Designing a nanobody against a VbhA domain protein

The target is an antitoxin VbhA domain-containing protein.

Target sequence: MSDKLDLEAQWPELFTQLDTKKRRAVVQSFAAAWHEGWKPNREDVENLTDYMRGAIDRPEYERRATETAECQRAAPQDIKTV

Starting nanobody, numbered sequentially rather than by an antibody scheme: EVQLVESGGGVVQPGRSLRLSCAASGFTIEFNTMHWVRQAPGKGLEWIGYIGLLDDTDYNPSLKSLVTISRDDSTNTLYLQMNSLRAEDTAIYYCAKSVGVILYFSGNRSRYYWGKGTLVTVSS

Computed backbone of the complex, before any changes:
Amino acid sequence: MSDKLDLEAQWPELFTQLDTKKRRAVVQSFAAAWHEGWKPNREDVENLTDYMRGAIDRPEYERRATETAECQRAAPQDIKTV
Amino acid sequence: EVQLVESGGGVVQPGRSLRLSCAASGFTIEFNTMHWVRQAPGKGLEWIGYIGLLDDTDYNPSLKSLVTISRDDSTNTLYLQMNSLRAEDTAIYYCAKSVGVILYFSGNRSRYYWGKGTLVTVSS
């Protein structure tokens, strides 16, 4: 019955290099988004956990986040291929 | 229900400093990306900066040396410290919360909850 978000149980490998404070910050951030309609997915969680563990910098995090949003919206493509 | 209430505005002399507050309710600012944005008379919105997870901060390059964003997670309050105020800093100052997933800034302004604003007037 209970609809619970448990990202650490679902993708434990994404959290292995985060300390307790960073794990809590990530989990709570996505919990807030989930209550506002975010659909859980590995790509978003991996992007944020990669940033929080220092594997990518903020410009790279922002580029990946932008690309994900653009793909989900299916932005209009070049019509020359008609 | 998400609510944001800015305070601390008023009339201030040029060269002075001012700290604005934004009281948040309905969510925890510690785990969200929060922004400060201002609108000068007759102008569009100008992004000032953000604070995100674990005090990750960044600022509009043109304002970077004049402003500091901070927060107090125990009181759920966001702050904007402004120094060396000038007449061009006269504006309505807003705090804003990103909607949904942690958003990259600048690309998702329409996806924010906004406060009502607080007026800062820099005048002799």
């Amino acid at each position: 019955m209970s609809d619970k978000l448990d990202l650490e149980a679902q993708w434990p490998e994404l959290f292995t290099q985060l300390d307790t404070k960073k794990r809590r910050a990530v989990v709570q951030s996505f919990a807030a988004a989930w209550h506002e309609g975010w659909k859980p997915n590995r790509e978003d969680v991996e992007n944020l956990t990669d940033y929080m563990r220092g594997a990518i910098d903020r410009p790279e995090y922002e580029r990946r986040a932008t690309e994900t949003a653009e793909c989900q919206r299916a932005a209009p493509q070049d019509i020359k291929t008609v | 229900e998400v609510q944001l209430v800015e305070s601390g505005g008023g009339v201030v002399q040029p060269g002075r400093s001012l700290r604005l507050s934004c009281a948040a309710s309905g969510f925890t600012i510690e785990f969200n990306t929060m922004h400060w944005v201002r609108q000068a008379p007759g102008k569009g919105l100008e992004w000032i900066g953000y604070i995100g997870l674990l005090d990750d901060t960044d600022y509009n390059p043109s304002l970077k040396s004049l402003v500091t964003i901070s927060r107090d997670d125990s009181t759920n309050t966001l702050y904007l410290q402004m120094n060396s105020l000038r007449a061009e800093d006269t504006a309505i100052y807003y705090c804003a919360k990103s909607v949904g997933v942690i958003l990259y800034f600048s690309g998702n302004r329409s996806r924010y909850y906004w406060g009502k604003g607080t007026l800062v007037t820099v005048s002799s």

All structures and binding effects described here are computed predictions, not measurements.

Q: Would the T28S variant outcompete the starting nanobody for the target?

A: Plausibly not; they are predicted to be evenly matched. Neither threonine nor serine at this CDR1 position keeps a contact with the target. The starting design remains the template, the best design so far, on which each new variant is built.

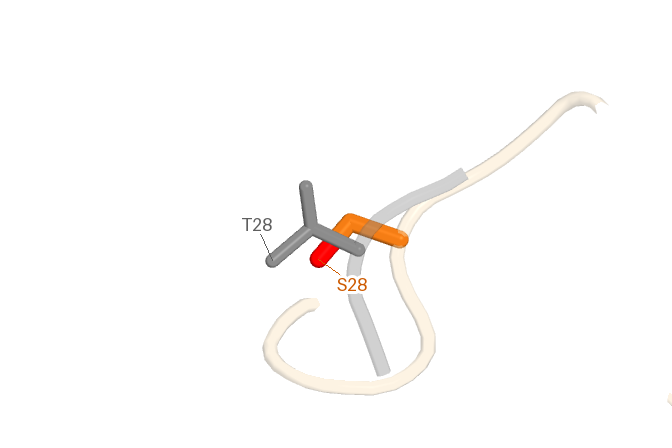
T28S has no target residue near enough to draw; close-ups show the old side chain in gray, the new one in orange and target residues in blue. Each close-up shows one of several predicted models, with close polar atoms joined by dashes; a bond that most other predictions lack is treated as absent in the text.

Q: Suppose L54W is swapped in. Is that an upgrade for binding?

A: No, it is a large predicted downgrade. In CDR2, L54 rests against target K21, K22, A25 and M52, whereas the tryptophan variant cannot be reliably placed on the target. The bigger ring may not fit against these helices.

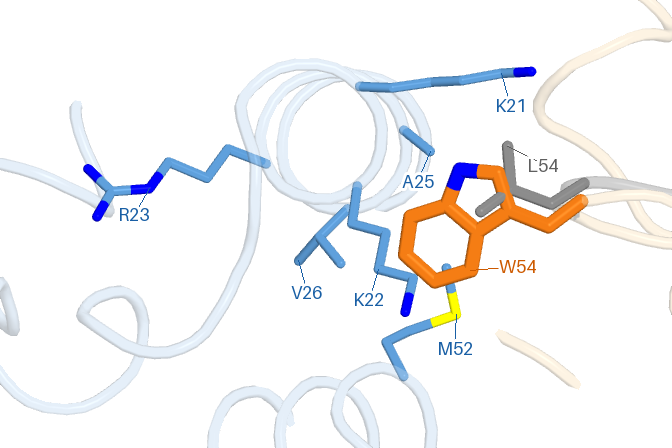
L54W, overlaid on the earlier pose, near target K21, K22, A25 and M52.

Q: Is the F105N variant a stronger binder?

A: No, it is predicted to bind about as well, so the template stays. F105 in CDR3 has no lasting contact, while asparagine touches target E62 and forms a backbone hydrogen bond with it. The nanobody shifts: its D56 gains a salt bridge to target R58, and its Y104 trades target E62 for Y61. These rearrangements bring no clear net gain.

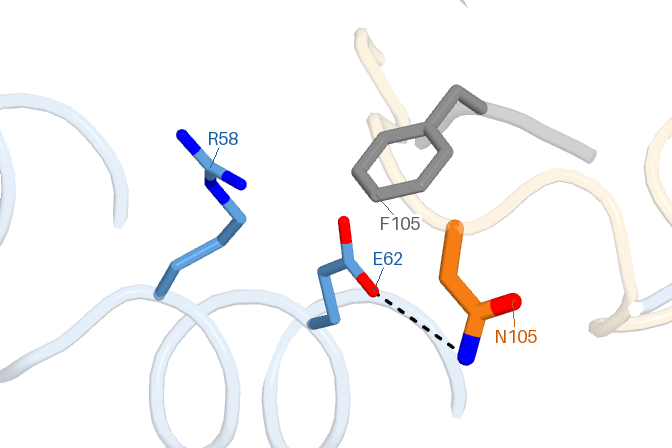
F105N with target R58 and E62.

Q: Is D56S+V101F likely to hurt the interaction?

A: Yes, it is predicted to hurt. In the template, D56 in CDR2 hydrogen-bonds to target Y51 and V101 in CDR3 lies against target F30; the variant has no dependable binding arrangement. A lost hydrogen bond, crowding by phenylalanine, or both could be responsible.

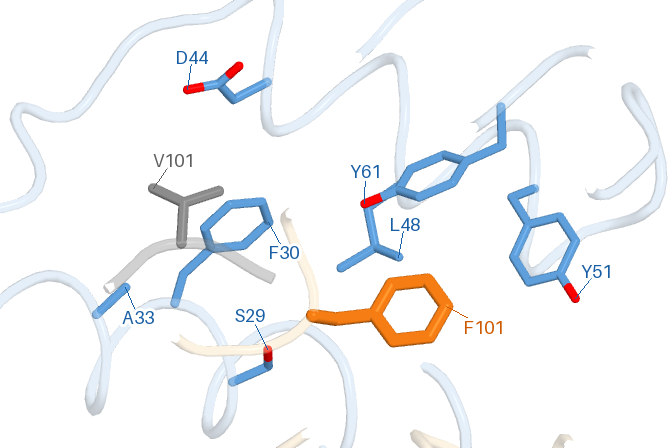
V101F, overlaid on the earlier pose, near target F30, L48, Y51 and Y61.

Q: Would D56G+Y104H outcompete the template?

A: No, it is expected to lose. Glycine removes the side chain that bonds to target Y51, and histidine replaces a CDR3 tyrosine lying against target E62 and T66. The variant's placement is uncertain, and neither mutation can be blamed alone.

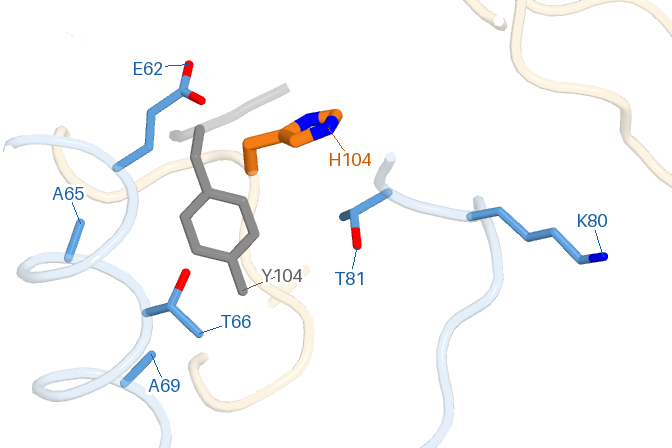
Y104H with target E62, A65 and T66.

Q: Suppose L103I+Y104E is swapped in. Is that an upgrade?

A: Yes, a predicted upgrade, and both mutations enter the template. L103 in CDR3 has no stable contact, but I103 sits against target Y61 and makes a backbone hydrogen bond with target E62. E104 gives up tyrosine's contact with target T66 and also forms a backbone bond with E62, despite their like charges. The new bonds and packing may outweigh that repulsion, though the credit belongs to the pair.

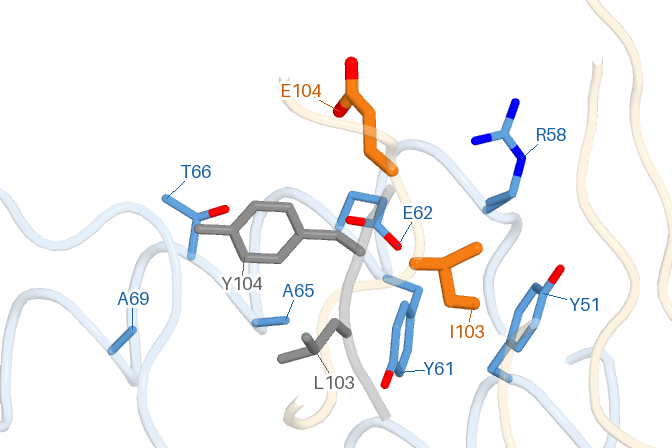
L103I+Y104E with target Y51, R58, Y61, E62 and T66.

Q: Is the F31T variant a stronger binder?

A: No, it is predicted to be much weaker. The F31 ring in CDR1 spans target R24, A25 and Q28, while threonine reaches only Q28. This stretch of helix seems to need a broad side chain across it.

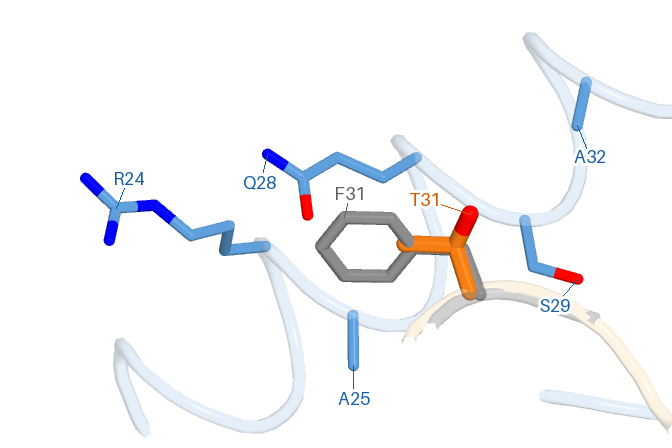
F31T with target R24, A25 and Q28.

Q: Is R111K likely to hurt the interaction?

A: No, predicted binding stays about the same, and the template keeps R111. Both residues are positively charged, and neither holds a contact with the target from this CDR3 position.

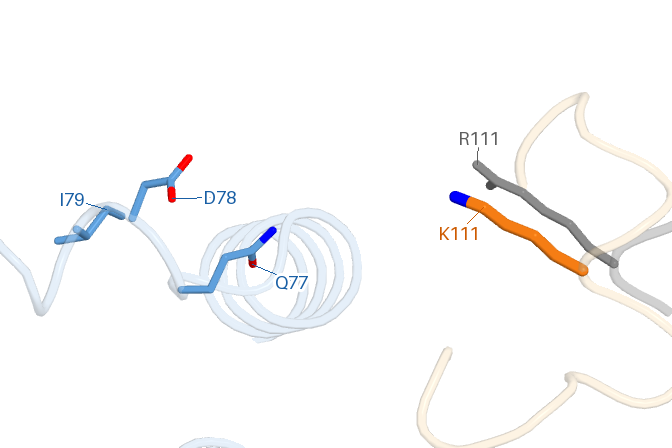
R111K with target Q77, D78 and I79.

Q: Would E104L outcompete the template?

A: No, it is predicted to lose. Leucine keeps the backbone bond and packing with target E62 and removes the like-charge pairing. The nanobody also shifts, giving its D56 a salt bridge to target R58. These changes look favorable, so the contacts do not explain the loss.

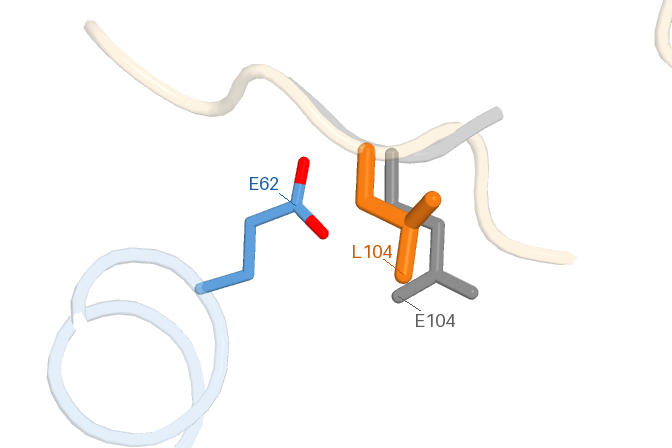
E104L with target E62.

Q: Suppose F31G+R111A is swapped in. Is that an upgrade?

A: No, it is a large computed downgrade, with no trustworthy model of the complex. Glycine removes the ring that covers target R24, A25 and Q28, and the loss is consistent with F31T. R111 has no regular target partner, but its replacement may also contribute.

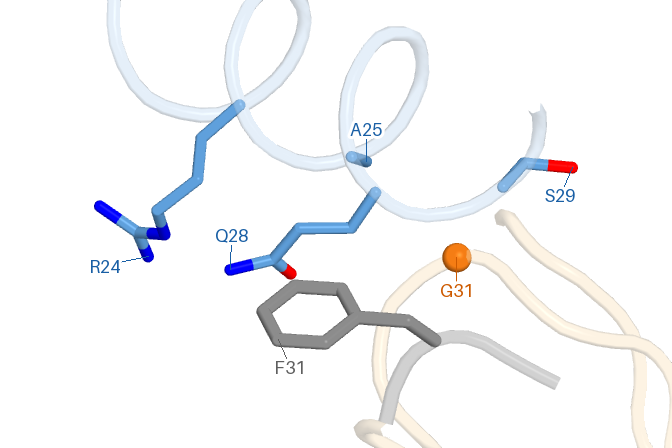
F31G with target R24, A25, Q28 and S29.

Q: Is the R111F variant a stronger binder?

A: No, it is predicted to be far weaker, and where it sits on the target is unclear. R111 has no persistent contact whose loss would explain this. Since lysine is tolerated, the position may need a positive charge or a flexible polar side chain.

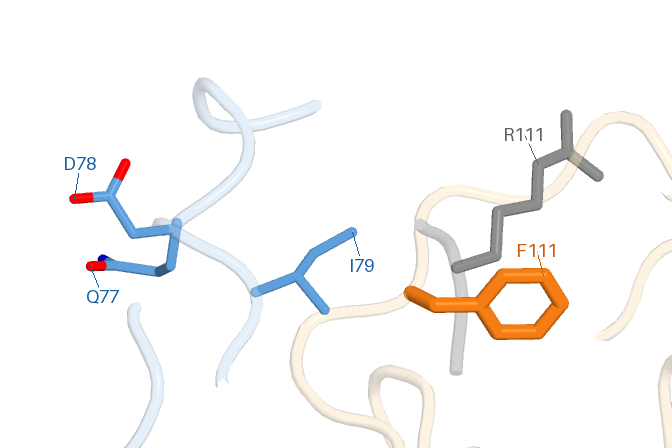
R111F with target Q77, D78 and I79.

Q: Is V99I likely to hurt the interaction?

A: No, it is predicted to help, and it joins the template. Isoleucine adds one carbon at this CDR3 position, but like valine it only grazes target E36. The contacts offer no reason for the gain.

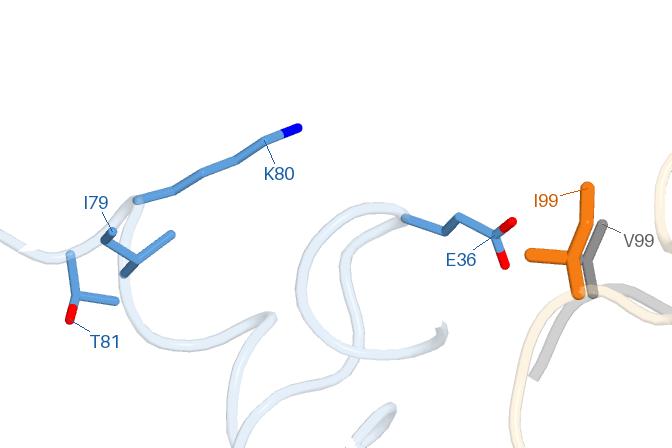
V99I with target E36, I79, K80 and T81.

Q: Would I29L+E104Y outcompete the template?

A: No, it is expected to lose by a wide margin. CDR1 position 29 has no firm contact either way. Y104 still touches target E62 but lacks the backbone bond, and the nanobody's I103 loses its bond to E62 too. Its L53 leaves target L48 and its I102 leaves target A65, although its L54 gains target M52. A loosened CDR3 is a plausible cause, but either mutation could contribute.

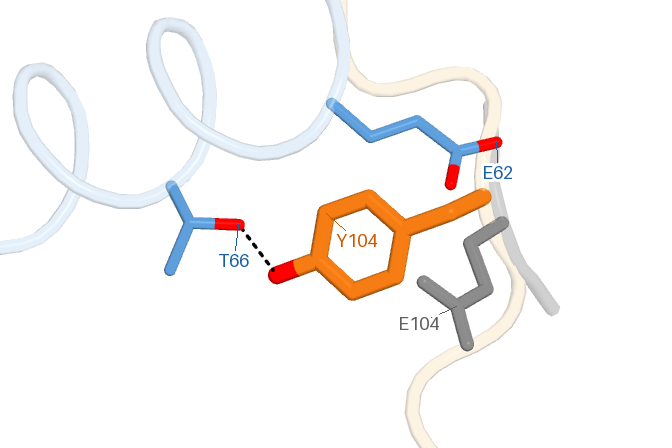
E104Y with target E62 and T66.

Q: Suppose D56Y is swapped in. Is that an upgrade?

A: No, it is a steep predicted downgrade. D56 touches and hydrogen-bonds to target Y51, while tyrosine leans on target E62 instead, and the nanobody's L54 loses target A25. A short hydrogen-bond acceptor appears to suit this site better than a bulky ring.

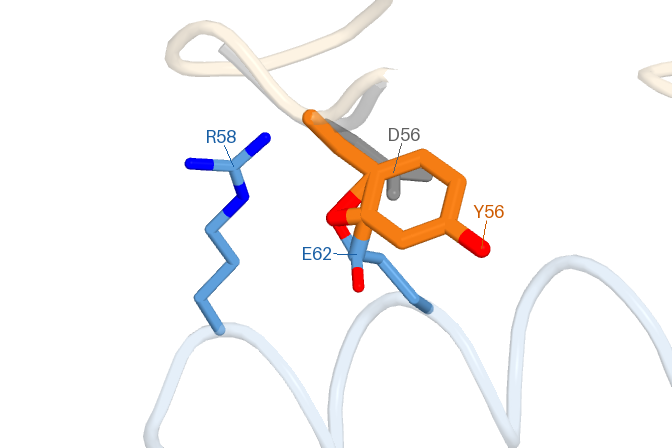
D56Y, with the old binder overlaid on the new pose, near target R58 and E62.

Q: Is the G100V variant a stronger binder?

A: No, its modelled binding is much weaker. G100 in CDR3 just brushes target A33 and E36, whereas valine presses on target S29. The nanobody's L54 gains target M52, but its I102 loses target A65. The loop may depend on glycine's small size or backbone freedom.

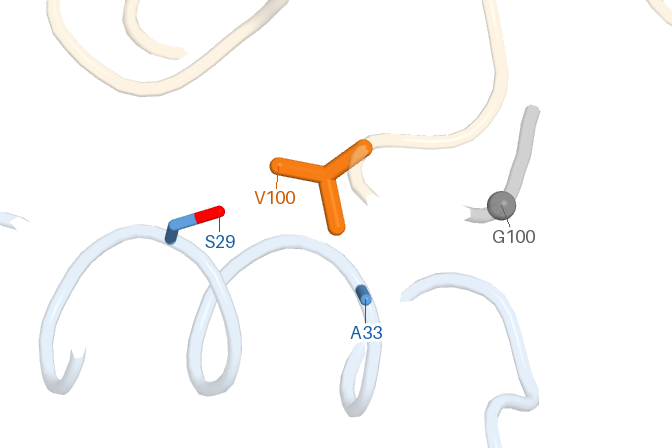
G100V, with the old binder overlaid on the new pose, near target S29 and A33.

Q: Is F31I+L53A likely to hurt the interaction?

A: Yes, it is predicted to hurt badly, leaving no reliable placement. In the template, F31 covers target R24, A25 and Q28, and L53 in CDR2 meets target A25, S29 and L48. Shrinking both probably leaves this surface poorly filled, though their separate effects are unknown.

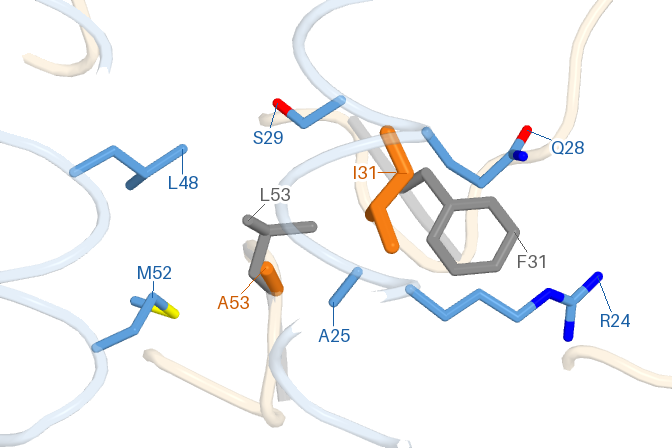
F31I+L53A, overlaid on the earlier pose, near target R24, A25, Q28, S29 and L48.

Q: Would I102L outcompete the template?

A: Yes, it is predicted to, and it becomes the template. I102 in CDR3 touches target A65, while leucine reaches both A65 and E62. The nanobody's I103 also gains target Y51, and its E104 forms a salt bridge with target R58. Moving the side chain's branch point may let the loop settle more closely.

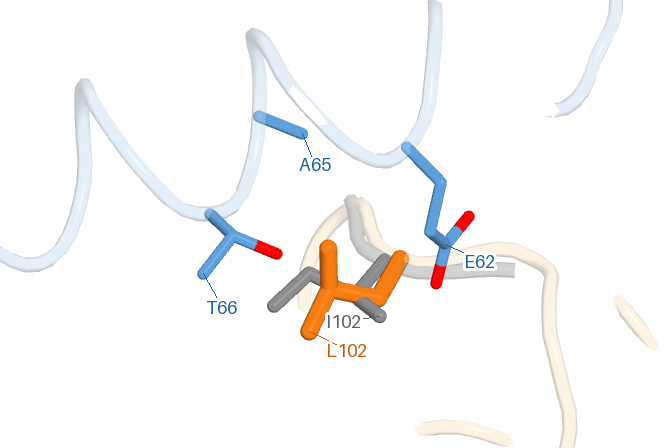
I102L with target E62, A65 and T66.

The best design overall carries V99I+I102L+L103I+Y104E and is predicted to bind far better than the start.

Final sequence: EVQLVESGGGVVQPGRSLRLSCAASGFTIEFNTMHWVRQAPGKGLEWIGYIGLLDDTDYNPSLKSLVTISRDDSTNTLYLQMNSLRAEDTAIYYCAKSIGVLIEFSGNRSRYYWGKGTLVTVSS

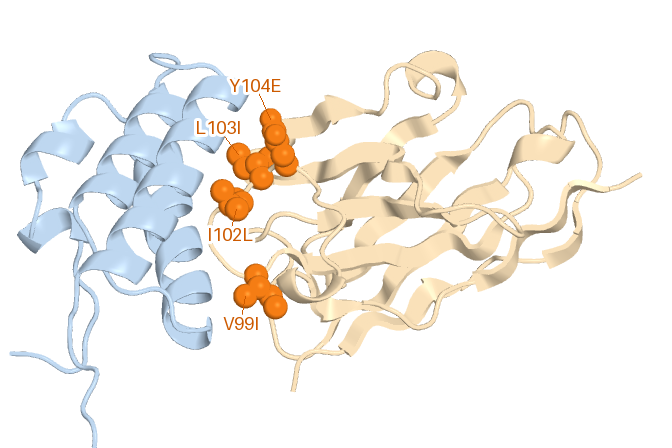
The final complex, with the target pale blue, the nanobody pale orange and the side chains that differ from the start as orange spheres.

Against this target, the predictions favor well-fitted hydrophobic side chains along the helix bearing target K21 to S29: a broad ring at nanobody F31 and leucines at 53 and 54. They also favor a short acceptor, D56, facing target Y51. In the final model, nanobody E30, D58 and K97 form salt bridges with target R24, R58 and E36 respectively, although no variant tests them.

All the predicted gains come from CDR3. The favored loop has isoleucine at 99, glycine at 100, valine at 101 against target F30, and aliphatic L102 and I103 along the helix bearing target R58 to A65. Positions 103 and 104 make backbone bonds with target E62, and glutamate is preferred at 104 despite that nearby negative charge.

The predictions argue against shrinking nanobody F31, adding bulk at 54, 56 or 100, and putting leucine at 104. They also favor arginine or lysine over phenylalanine at 111, so a position with no lasting target contact is not necessarily free to change.